# Fitting an antibody to a helical patch on a YcfA-like protein

The site on this YcfA-like protein poses a problem of mixed chemistry. Lysines and glutamates lie among alanines and leucines on a mostly helical surface. An antibody has to cover the nonpolar side chains while leaving each nearby charge either a partner or access to water.

Target sequence: MSSKLPVVSGLEVIKALAKAGFYRVSQRGSHVKMRHPGGRIAIIPLHDELAPGTLRSILKQAGLSVEELTALLGQTPRKKQ

Starting antibody Fv: VH: QVQLQESGPGLVKPSETLSLTCTVSGFSVSSYNWHWVRQAPGKGLEWLGVIYLSGLKFYNTPFTSRLTISVDTSKNQFSLKLSSVTAADTAVYYCARDKKDAFDHWGQGTLVTVSS VL: EIVLTQSPDFQSVTPKEKVTITCRASQSVWDDLHWYQQKPDQSPKLLIKHASTLQSGIPSRFSGSGSGTDFTLTINSLEAEDAATYYCQQSFGSPFTFGQGTKLEIK

Modelled complex:
Amino acid sequence: MSSKLPVVSGLEVIKALAKAGFYRVSQRGSHVKMRHPGGRIAIIPLHDELAPGTLRSILKQAGLSVEELTALLGQTPRKKQ
Amino acid sequence: QVQLQESGPGLVKPSETLSLTCTVSGFSVSSYNWHWVRQAPGKGLEWLGVIYLSGLKFYNTPFTSRLTISVDTSKNQFSLKLSSVTAADTAVYYCARDKKDAFDHWGQGTLVTVSS
Amino acid sequence: EIVLTQSPDFQSVTPKEKVTITCRASQSVWDDLHWYQQKPDQSPKLLIKHASTLQSGIPSRFSGSGSGTDFTLTINSLEAEDAATYYCQQSFGSPFTFGQGTKLEIK
């Protein structure tokens, strides 16, 4: 498989989504809800390291590819072995 | 070493399209995220937009209908087009490199005057 | 949109004295706050990135501090060449925004 998920925290994902125009609407416990003006909603757990399945779900909610997320995080993503 | 050079017409008529090019030396334009920033005479800095290496683009809210940022990888350049200009668009226009979210390299800037 | 408010707008300062410039964000930007120096007729120059990290090649008399909403740029013994306008800028969220600027003059 050529596409690999970066190793990221919930806060890093919140920052990436904020750069993509999502804004925080609420927080319930450790979960932050973000909305895009175009109508998309993403729920981000504030964990120090997101599980790969969780990150894939967030990307689907946000309508972002792994490559787009990597670009929003910076040029050198961290990788999980 | 990274060098950025803005080029384009210094004078643009009202209602026409302002078109600028930033030529990148020292790195591939495909390796970083690129921004346009402007500064009206005597005023502060205003962020216009970004193109990410993924192809994602984001524009500042007042410009969403008038601004286009694009990349030409064969020329190692990225460009700005701002349509329907008025005198309020008179400014020095800067291109800038985004490295880990900070603008660590700037072009020298080019003044564009919008006047009849 | 995240509004950055700098203070003061203008300050006239004696050489070798300490200068403090503040930047307040309308909402938390964590540490995604950067400082730039701009001299007349020149491009902005990055001084401090991510609130407190000094950019390579910048004199150590410059420092930055803060997180969240309140940030400070400090010049610990002003030199004549530090006469310039200083801007803070947030990169937490789109649109990126700049503070209105702080102009420093030498007395």
């Amino acid at each position: 498989m050529s596409s690999k998920l970066p190793v990221v925290s919930g806060l890093e994902v919140i920052k990436a989504l904020a750069k993509a125009g999502f804004y925080r609407v609420s927080q319930r416990g450790s979960h932050v809800k973000m909305r895009h003006p175009g109508g998309r909603i993403a729920i981000i757990p504030l964990h120090d390291e997101l599980a790969p399945g969780t990150l894939r779900s967030i990307l689907k909610q946000a309508g972002l590819s792994v490559e787009e997320l990597t670009a929003l995080l910076g040029q050198t993503p961290r990788k999980k072995q | 070493q990274v060098q950025l050079q803005e080029s384009g017409p210094g004078l643009v008529k009202p209602s026409e399209t302002l078109s600028l090019t930033c030529t990148v030396s020292g790195f591939s334009v495909s390796s970083y995220n690129w921004h346009w920033v402007r500064q009206a005479p005597g005023k502060g800095l205003e962020w216009l937009g970004v193109i990410y290496l993924s192809g994602l683009k984001f524009y500042n809210t007042p410009f969403t209908s008038r601004l286009t940022i694009s990349v030409d990888t064969s020329k190692n350049q990225f460009s700005l087009k701002l349509s329907s200009v008025t005198a309020a668009d008179t400014a020095v226009y800067y291109c800038a490199r985004d490295k880990k979210d900070a603008f660590d390299h700037w072009g020298q800037g080019t003044l564009v005057t919008v006047s009849s | 949109e995240i509004v950055l408010t700098q203070s003061p707008d203008f300050q006239s300062v004696t050489p070798k004295e300490k200068v403090t410039i503040t930047c307040r964000a309308s909402q938390s930007v964590w540490d995604d706050l950067h400082w730039y120096q701009q001299k007349p007729d020149q491009s902005p120059k990055l001084l401090i990135k991510h609130a407190s990290t000094l950019q390579s090649g910048i004199p150590s008399r410059f420092s930055g501090s803060g997180s969240g909403t309140d940030f400070t740029l400090t010049i610990n013994s002003l030199e004549a060449e530090d006469a310039a306008t200083y801007y803070c800028q947030q990169s937490f969220g789109s649109p990126f925004t700049f503070g209105q600027g702080t102009k420093l003059e030498i007395k």

All structures and outcomes here are computational predictions, not experimental measurements. The prefixes H: and L: mark the antibody's heavy and light chains, and unprefixed residues belong to the target. Numbering runs sequentially along each chain.

In the starting design, which served as the first lead, CDR-H2 lay against the target's Ala20, Glu68, Ala71 and Leu72. CDR-L1 and CDR-L3 covered Leu11, Lys15, Ala18 and Lys19. Salt bridges joined L:Asp31 and L:Asp32 to Lys15, and H:Asp101 to Lys19.

## 1. L:F92Q

The L:F92Q mutant ranked far lower than the starting design. In CDR-L3, L:Phe92 had rested against target Lys15 and Ala18, whereas the glutamine mutant could not be placed reliably. A phenyl ring suits a lysine's hydrocarbon stem and an alanine's methyl group, and a polar amide was probably a poor substitute.

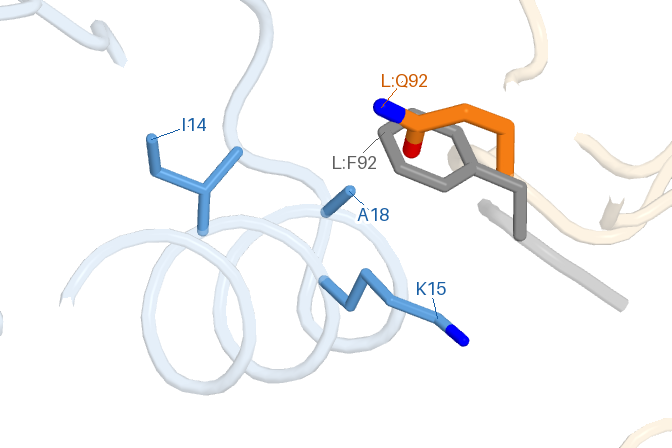
L:F92Q, with the old side chain in gray, the new one in orange and target Ile14, Lys15 and Ala18 in blue. Only one of the repeated predictions is pictured each time, with dashes for its possible hydrogen bonds; the description keeps to bonds found in a majority of the models.

## 2. H:S54D

H:S54D, in CDR-H2, was predicted to be very harmful. The small, neutral serine had sat against target Glu68. The mutant's binding geometry was uncertain, but repulsion between the new carboxylate and that glutamate is a plausible cause.

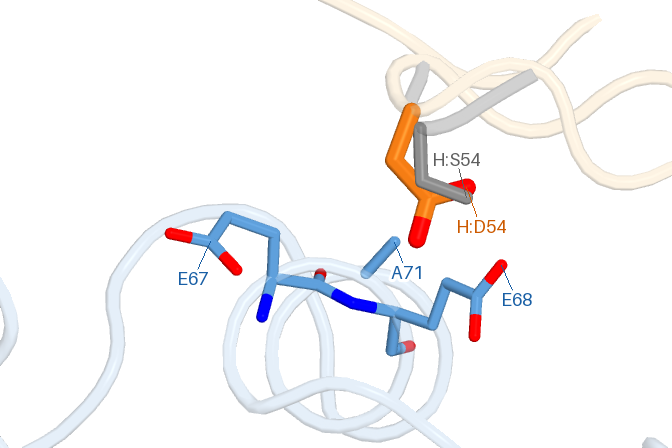
H:S54D, laid onto the lead's pose, near target Glu67, Glu68 and Ala71.

## 3. H:L56Y

With H:L56Y, the design fell far below the current lead. This CDR-H2 leucine had touched target Leu72 and Glu68, and no dependable arrangement emerged with tyrosine. The longer, rigid side chain may have fitted poorly into a space that suited leucine.

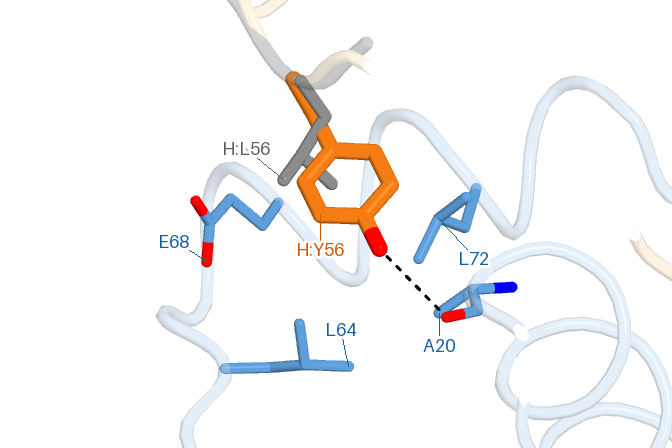
H:L56Y beside target Ala20, Leu64, Glu68 and Leu72.

## 4. L:F92W

L:F92W ranked lower, so phenylalanine stayed. The model left it unclear whether tryptophan could preserve the contacts with target Lys15 and Ala18. The penalty was smaller than with glutamine, suggesting that aromatic character mattered here but that the bulkier indole was a poorer match than a phenyl ring.

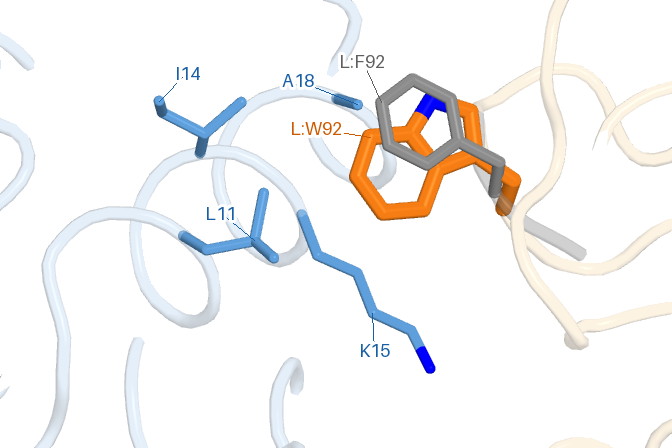
L:F92W with target Leu11, Ile14, Lys15 and Ala18.

## 5. H:L56I

The conservative mutation H:L56I was predicted to be harmful, and the starting design remained the current lead. There was no trustworthy placement to compare with leucine's contacts at target Glu68 and Leu72. Isoleucine has the same size but branches closer to the backbone, which points to shape as the likely difficulty.

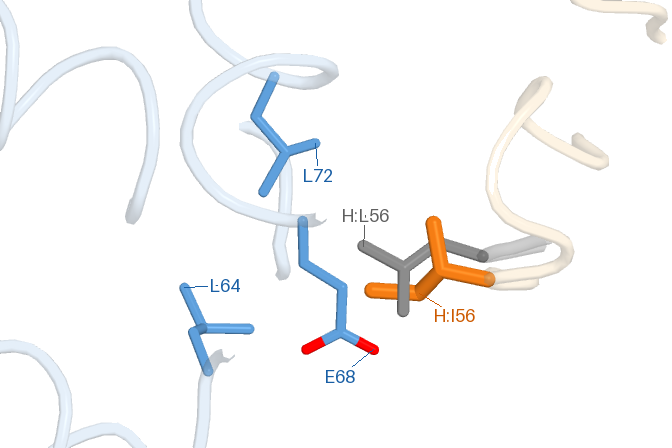
H:L56I near target Leu64, Glu68 and Leu72.

## 6. L:G93A

L:G93A ranked higher, and this mutant became the current lead. The CDR-L3 glycine had only grazed target Ala18 and Lys19, while alanine settled against Ala18. Its methyl group probably filled a small nonpolar gap. Alanine also restricts the backbone more than glycine does, which may have steadied the loop.

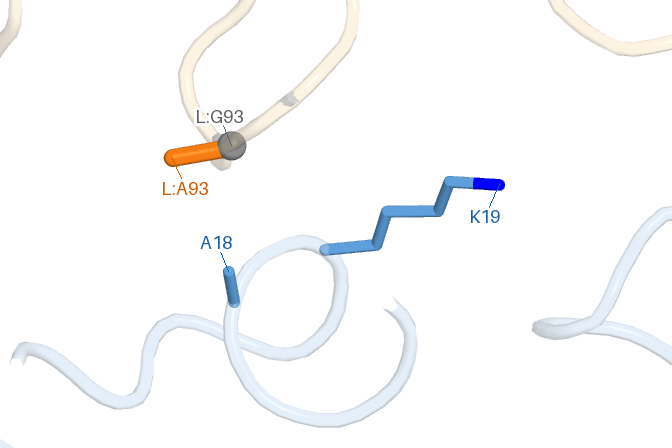
L:G93A beside target Ala18 and Lys19.

## 7. L:D32E

Adding L:D32E in CDR-L1 was predicted to be helpful. In the current lead, the aspartate had formed a salt bridge with target Lys15; glutamate kept the bridge and also lay against the lysine. An extra methylene may have allowed a closer fit, although aspartate had shown similar packing in the starting model. The current lead now carried L:G93A + L:D32E.

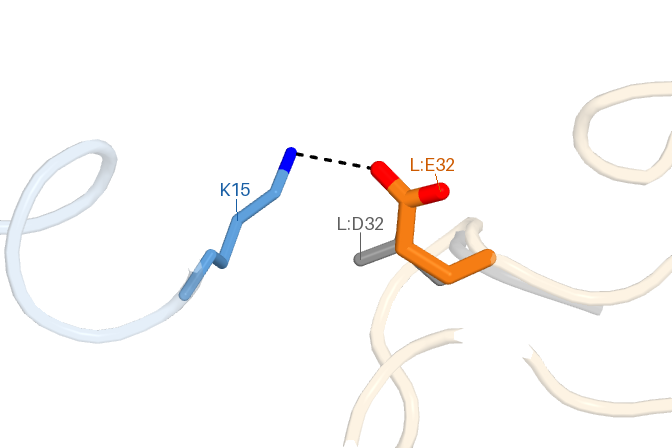
L:D32E and target Lys15.

## 8. H:F58E

The H:F58E mutant ranked far below the current lead. In CDR-H2, H:Phe58 had covered target Ala20, and the glutamate version yielded no reliable complex. The mutation likely gave up hydrophobic contact while bringing a charge toward a methyl group that could not compensate for it.

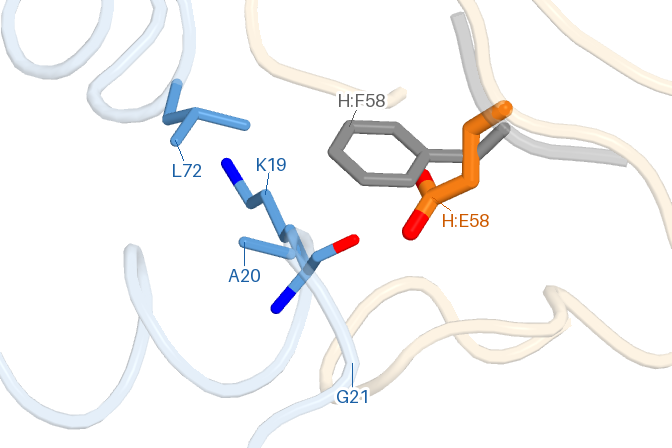
H:F58E, superimposed on the lead's pose, with target Lys19, Ala20, Gly21 and Leu72.

## 9. H:Y52L

H:Y52L brought a large drop in rank. The CDR-H2 tyrosine had lain across target Ala71 and Leu72, but where leucine would sit remained uncertain. Hydrophobicity alone was apparently insufficient, perhaps because leucine lacks the reach and flat face of the ring.

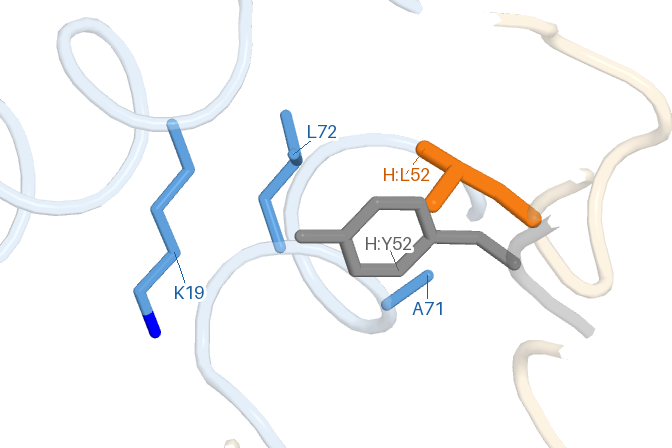
H:Y52L near target Lys19, Ala71 and Leu72.

## 10. H:L56I

H:L56I, now made on top of L:G93A + L:D32E, again ranked lower. This time the contacts could be read: isoleucine still touched target Glu68 but lost Leu72, and nearby H:Leu53 lost its contact with target Pro77. This supported the inference that leucine's branching pattern suited the nonpolar surface better.

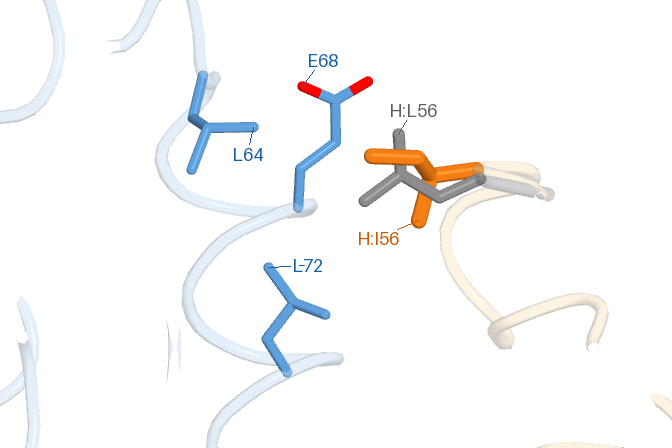
H:L56I with target Leu64, Glu68 and Leu72.

## 11. H:D101E

In CDR-H3, H:D101E was predicted to be strongly harmful. Glutamate retained the salt bridge to target Lys19 and added packing against it, while the backbone of L:Ser91 gained a hydrogen bond to the same lysine. Elsewhere, H:Leu53 parted from target Pro77 and H:Ser54 from Glu68.

The longer side chain may have shifted the antibody at the expense of CDR-H2, though the contacts do not readily explain so large a penalty. The same substitution had ranked higher at L:Asp32, so its value depended on position.

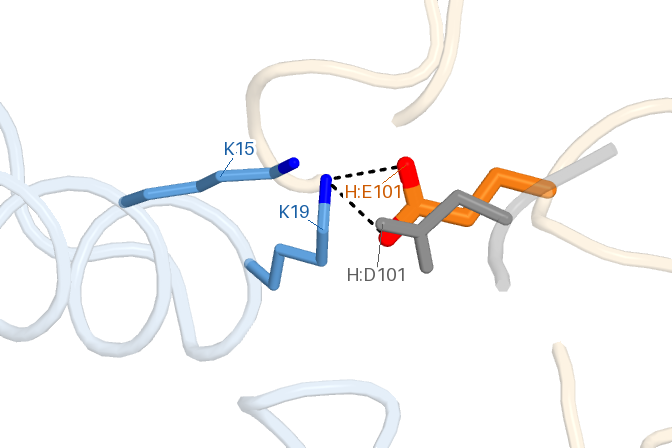
H:D101E beside target Lys15 and Lys19.

## 12. H:Y52G

Removing a side chain with H:Y52G sent the design far lower in rank. Glycine offered nothing to replace the ring against target Ala71 and Leu72, and the mutant's placement was unresolved. Together with the leucine result, this suggested a need for a broad aromatic surface.

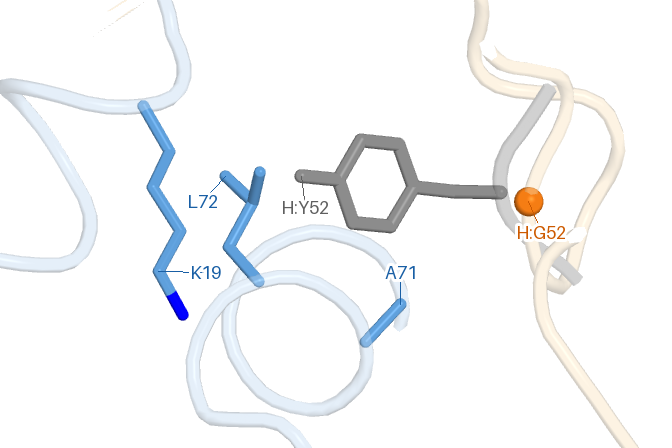
H:Y52G, overlaid on the lead's pose, with target Lys19, Ala71 and Leu72.

## 13. H:F58N

H:F58N ranked far lower than the current lead. Phenylalanine's contact with target Ala20 had no clear counterpart, because the mutant complex was too uncertain to interpret. Since asparagine is neutral, charge alone seemed unlikely to explain the earlier glutamate result.

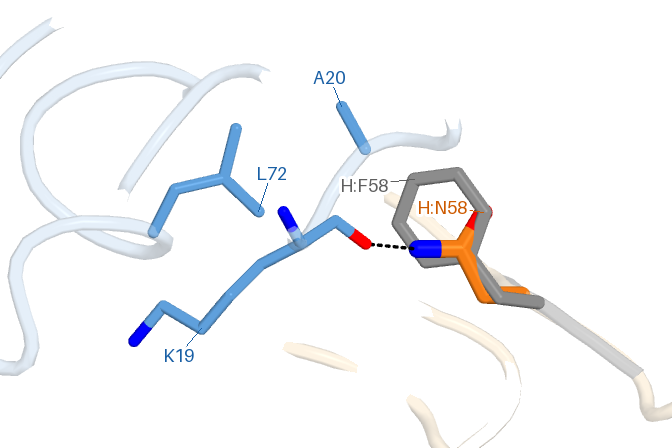
H:F58N near target Lys19, Ala20 and Leu72.

## 14. H:F58A

The mutation H:F58A was also predicted to be very harmful. Alanine lost the contact with target Ala20 and merely brushed Lys19. H:Asn33 gained a hydrogen bond to the backbone of target Ala71, but H:Leu53 separated from Pro77 and H:Leu56 from Glu68. Charged, polar and small nonpolar replacements had all fared badly, making loss of the ring the likeliest shared cause.

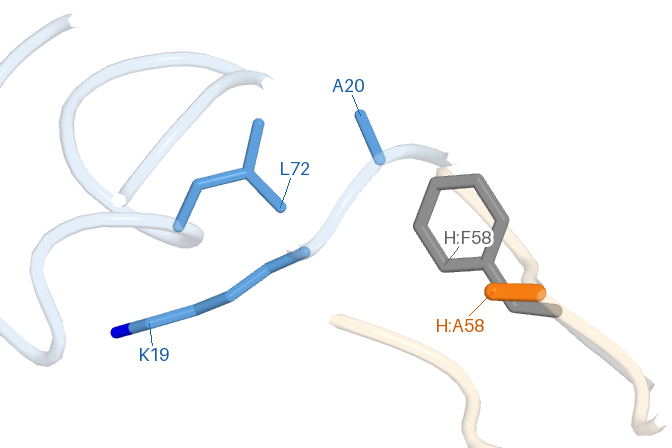
H:F58A with target Lys19, Ala20 and Leu72.

## 15. L:W30Y

L:W30Y ranked higher than the current lead and was kept. Like the tryptophan before it, this CDR-L1 tyrosine rested on target Leu11 and Lys15. The smaller ring may have fitted more comfortably, but the unchanged contacts leave the reason open.

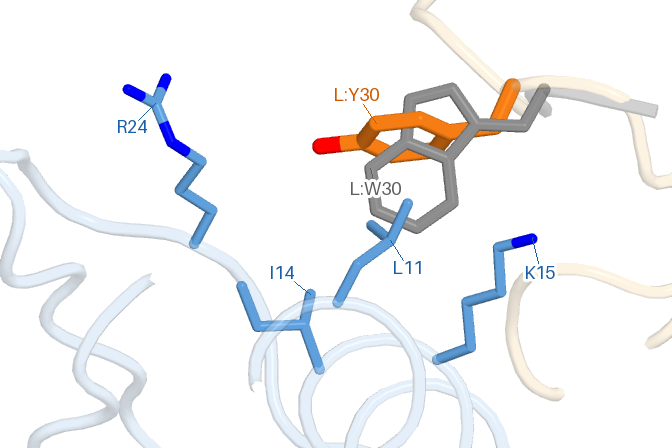
L:W30Y beside target Leu11, Ile14, Lys15 and Arg24.

## What this target wants from a binder

The best design carried L:W30Y + L:D32E + L:G93A. It ranked far higher than the start, and its interface was predicted with confidence.

Final sequence: VH: QVQLQESGPGLVKPSETLSLTCTVSGFSVSSYNWHWVRQAPGKGLEWLGVIYLSGLKFYNTPFTSRLTISVDTSKNQFSLKLSSVTAADTAVYYCARDKKDAFDHWGQGTLVTVSS VL: EIVLTQSPDFQSVTPKEKVTITCRASQSVYDELHWYQQKPDQSPKLLIKHASTLQSGIPSRFSGSGSGTDFTLTINSLEAEDAATYYCQQSFASPFTFGQGTKLEIK

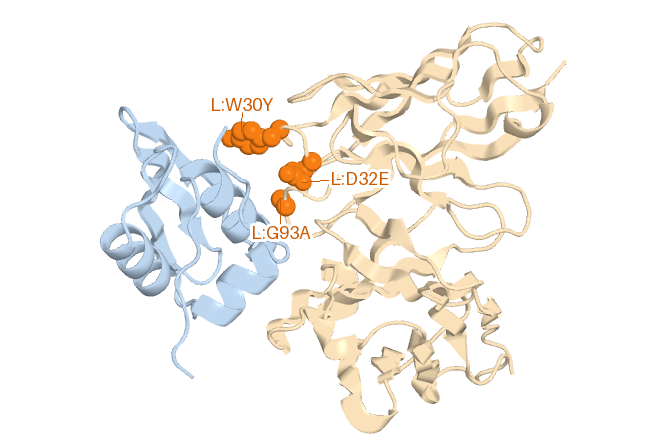
The final complex, with the target in pale blue, the antibody in pale orange and the side chains changed by L:W30Y + L:D32E + L:G93A as orange spheres.

The predictions favor aromatic rings over the target's nonpolar surfaces: H:Tyr52 on Ala71 and Leu72, H:Phe58 on Ala20, L:Phe92 on Lys15 and Ala18, and L:Tyr30 on Leu11 and Lys15. Between the rings, they favor the shape of H:Leu56 against Leu72 and the methyl group of L:Ala93 against Ala18, beside the backbone hydrogen bond from L:Ser94.

For the target's lysines, the preferred partners are acids of a particular length: L:Glu32, alongside the unvaried L:Asp31, for Lys15, and the shorter H:Asp101 for Lys19. Next to target Glu67 and Glu68, neutral H:Ser54 is favored over an acid.

The changes to avoid, by these predictions, are removing the rings of H:Tyr52, H:Phe58 or L:Phe92, enlarging L:Phe92, reshaping H:Leu56, lengthening H:Asp101 and placing negative charge beside the target's glutamates.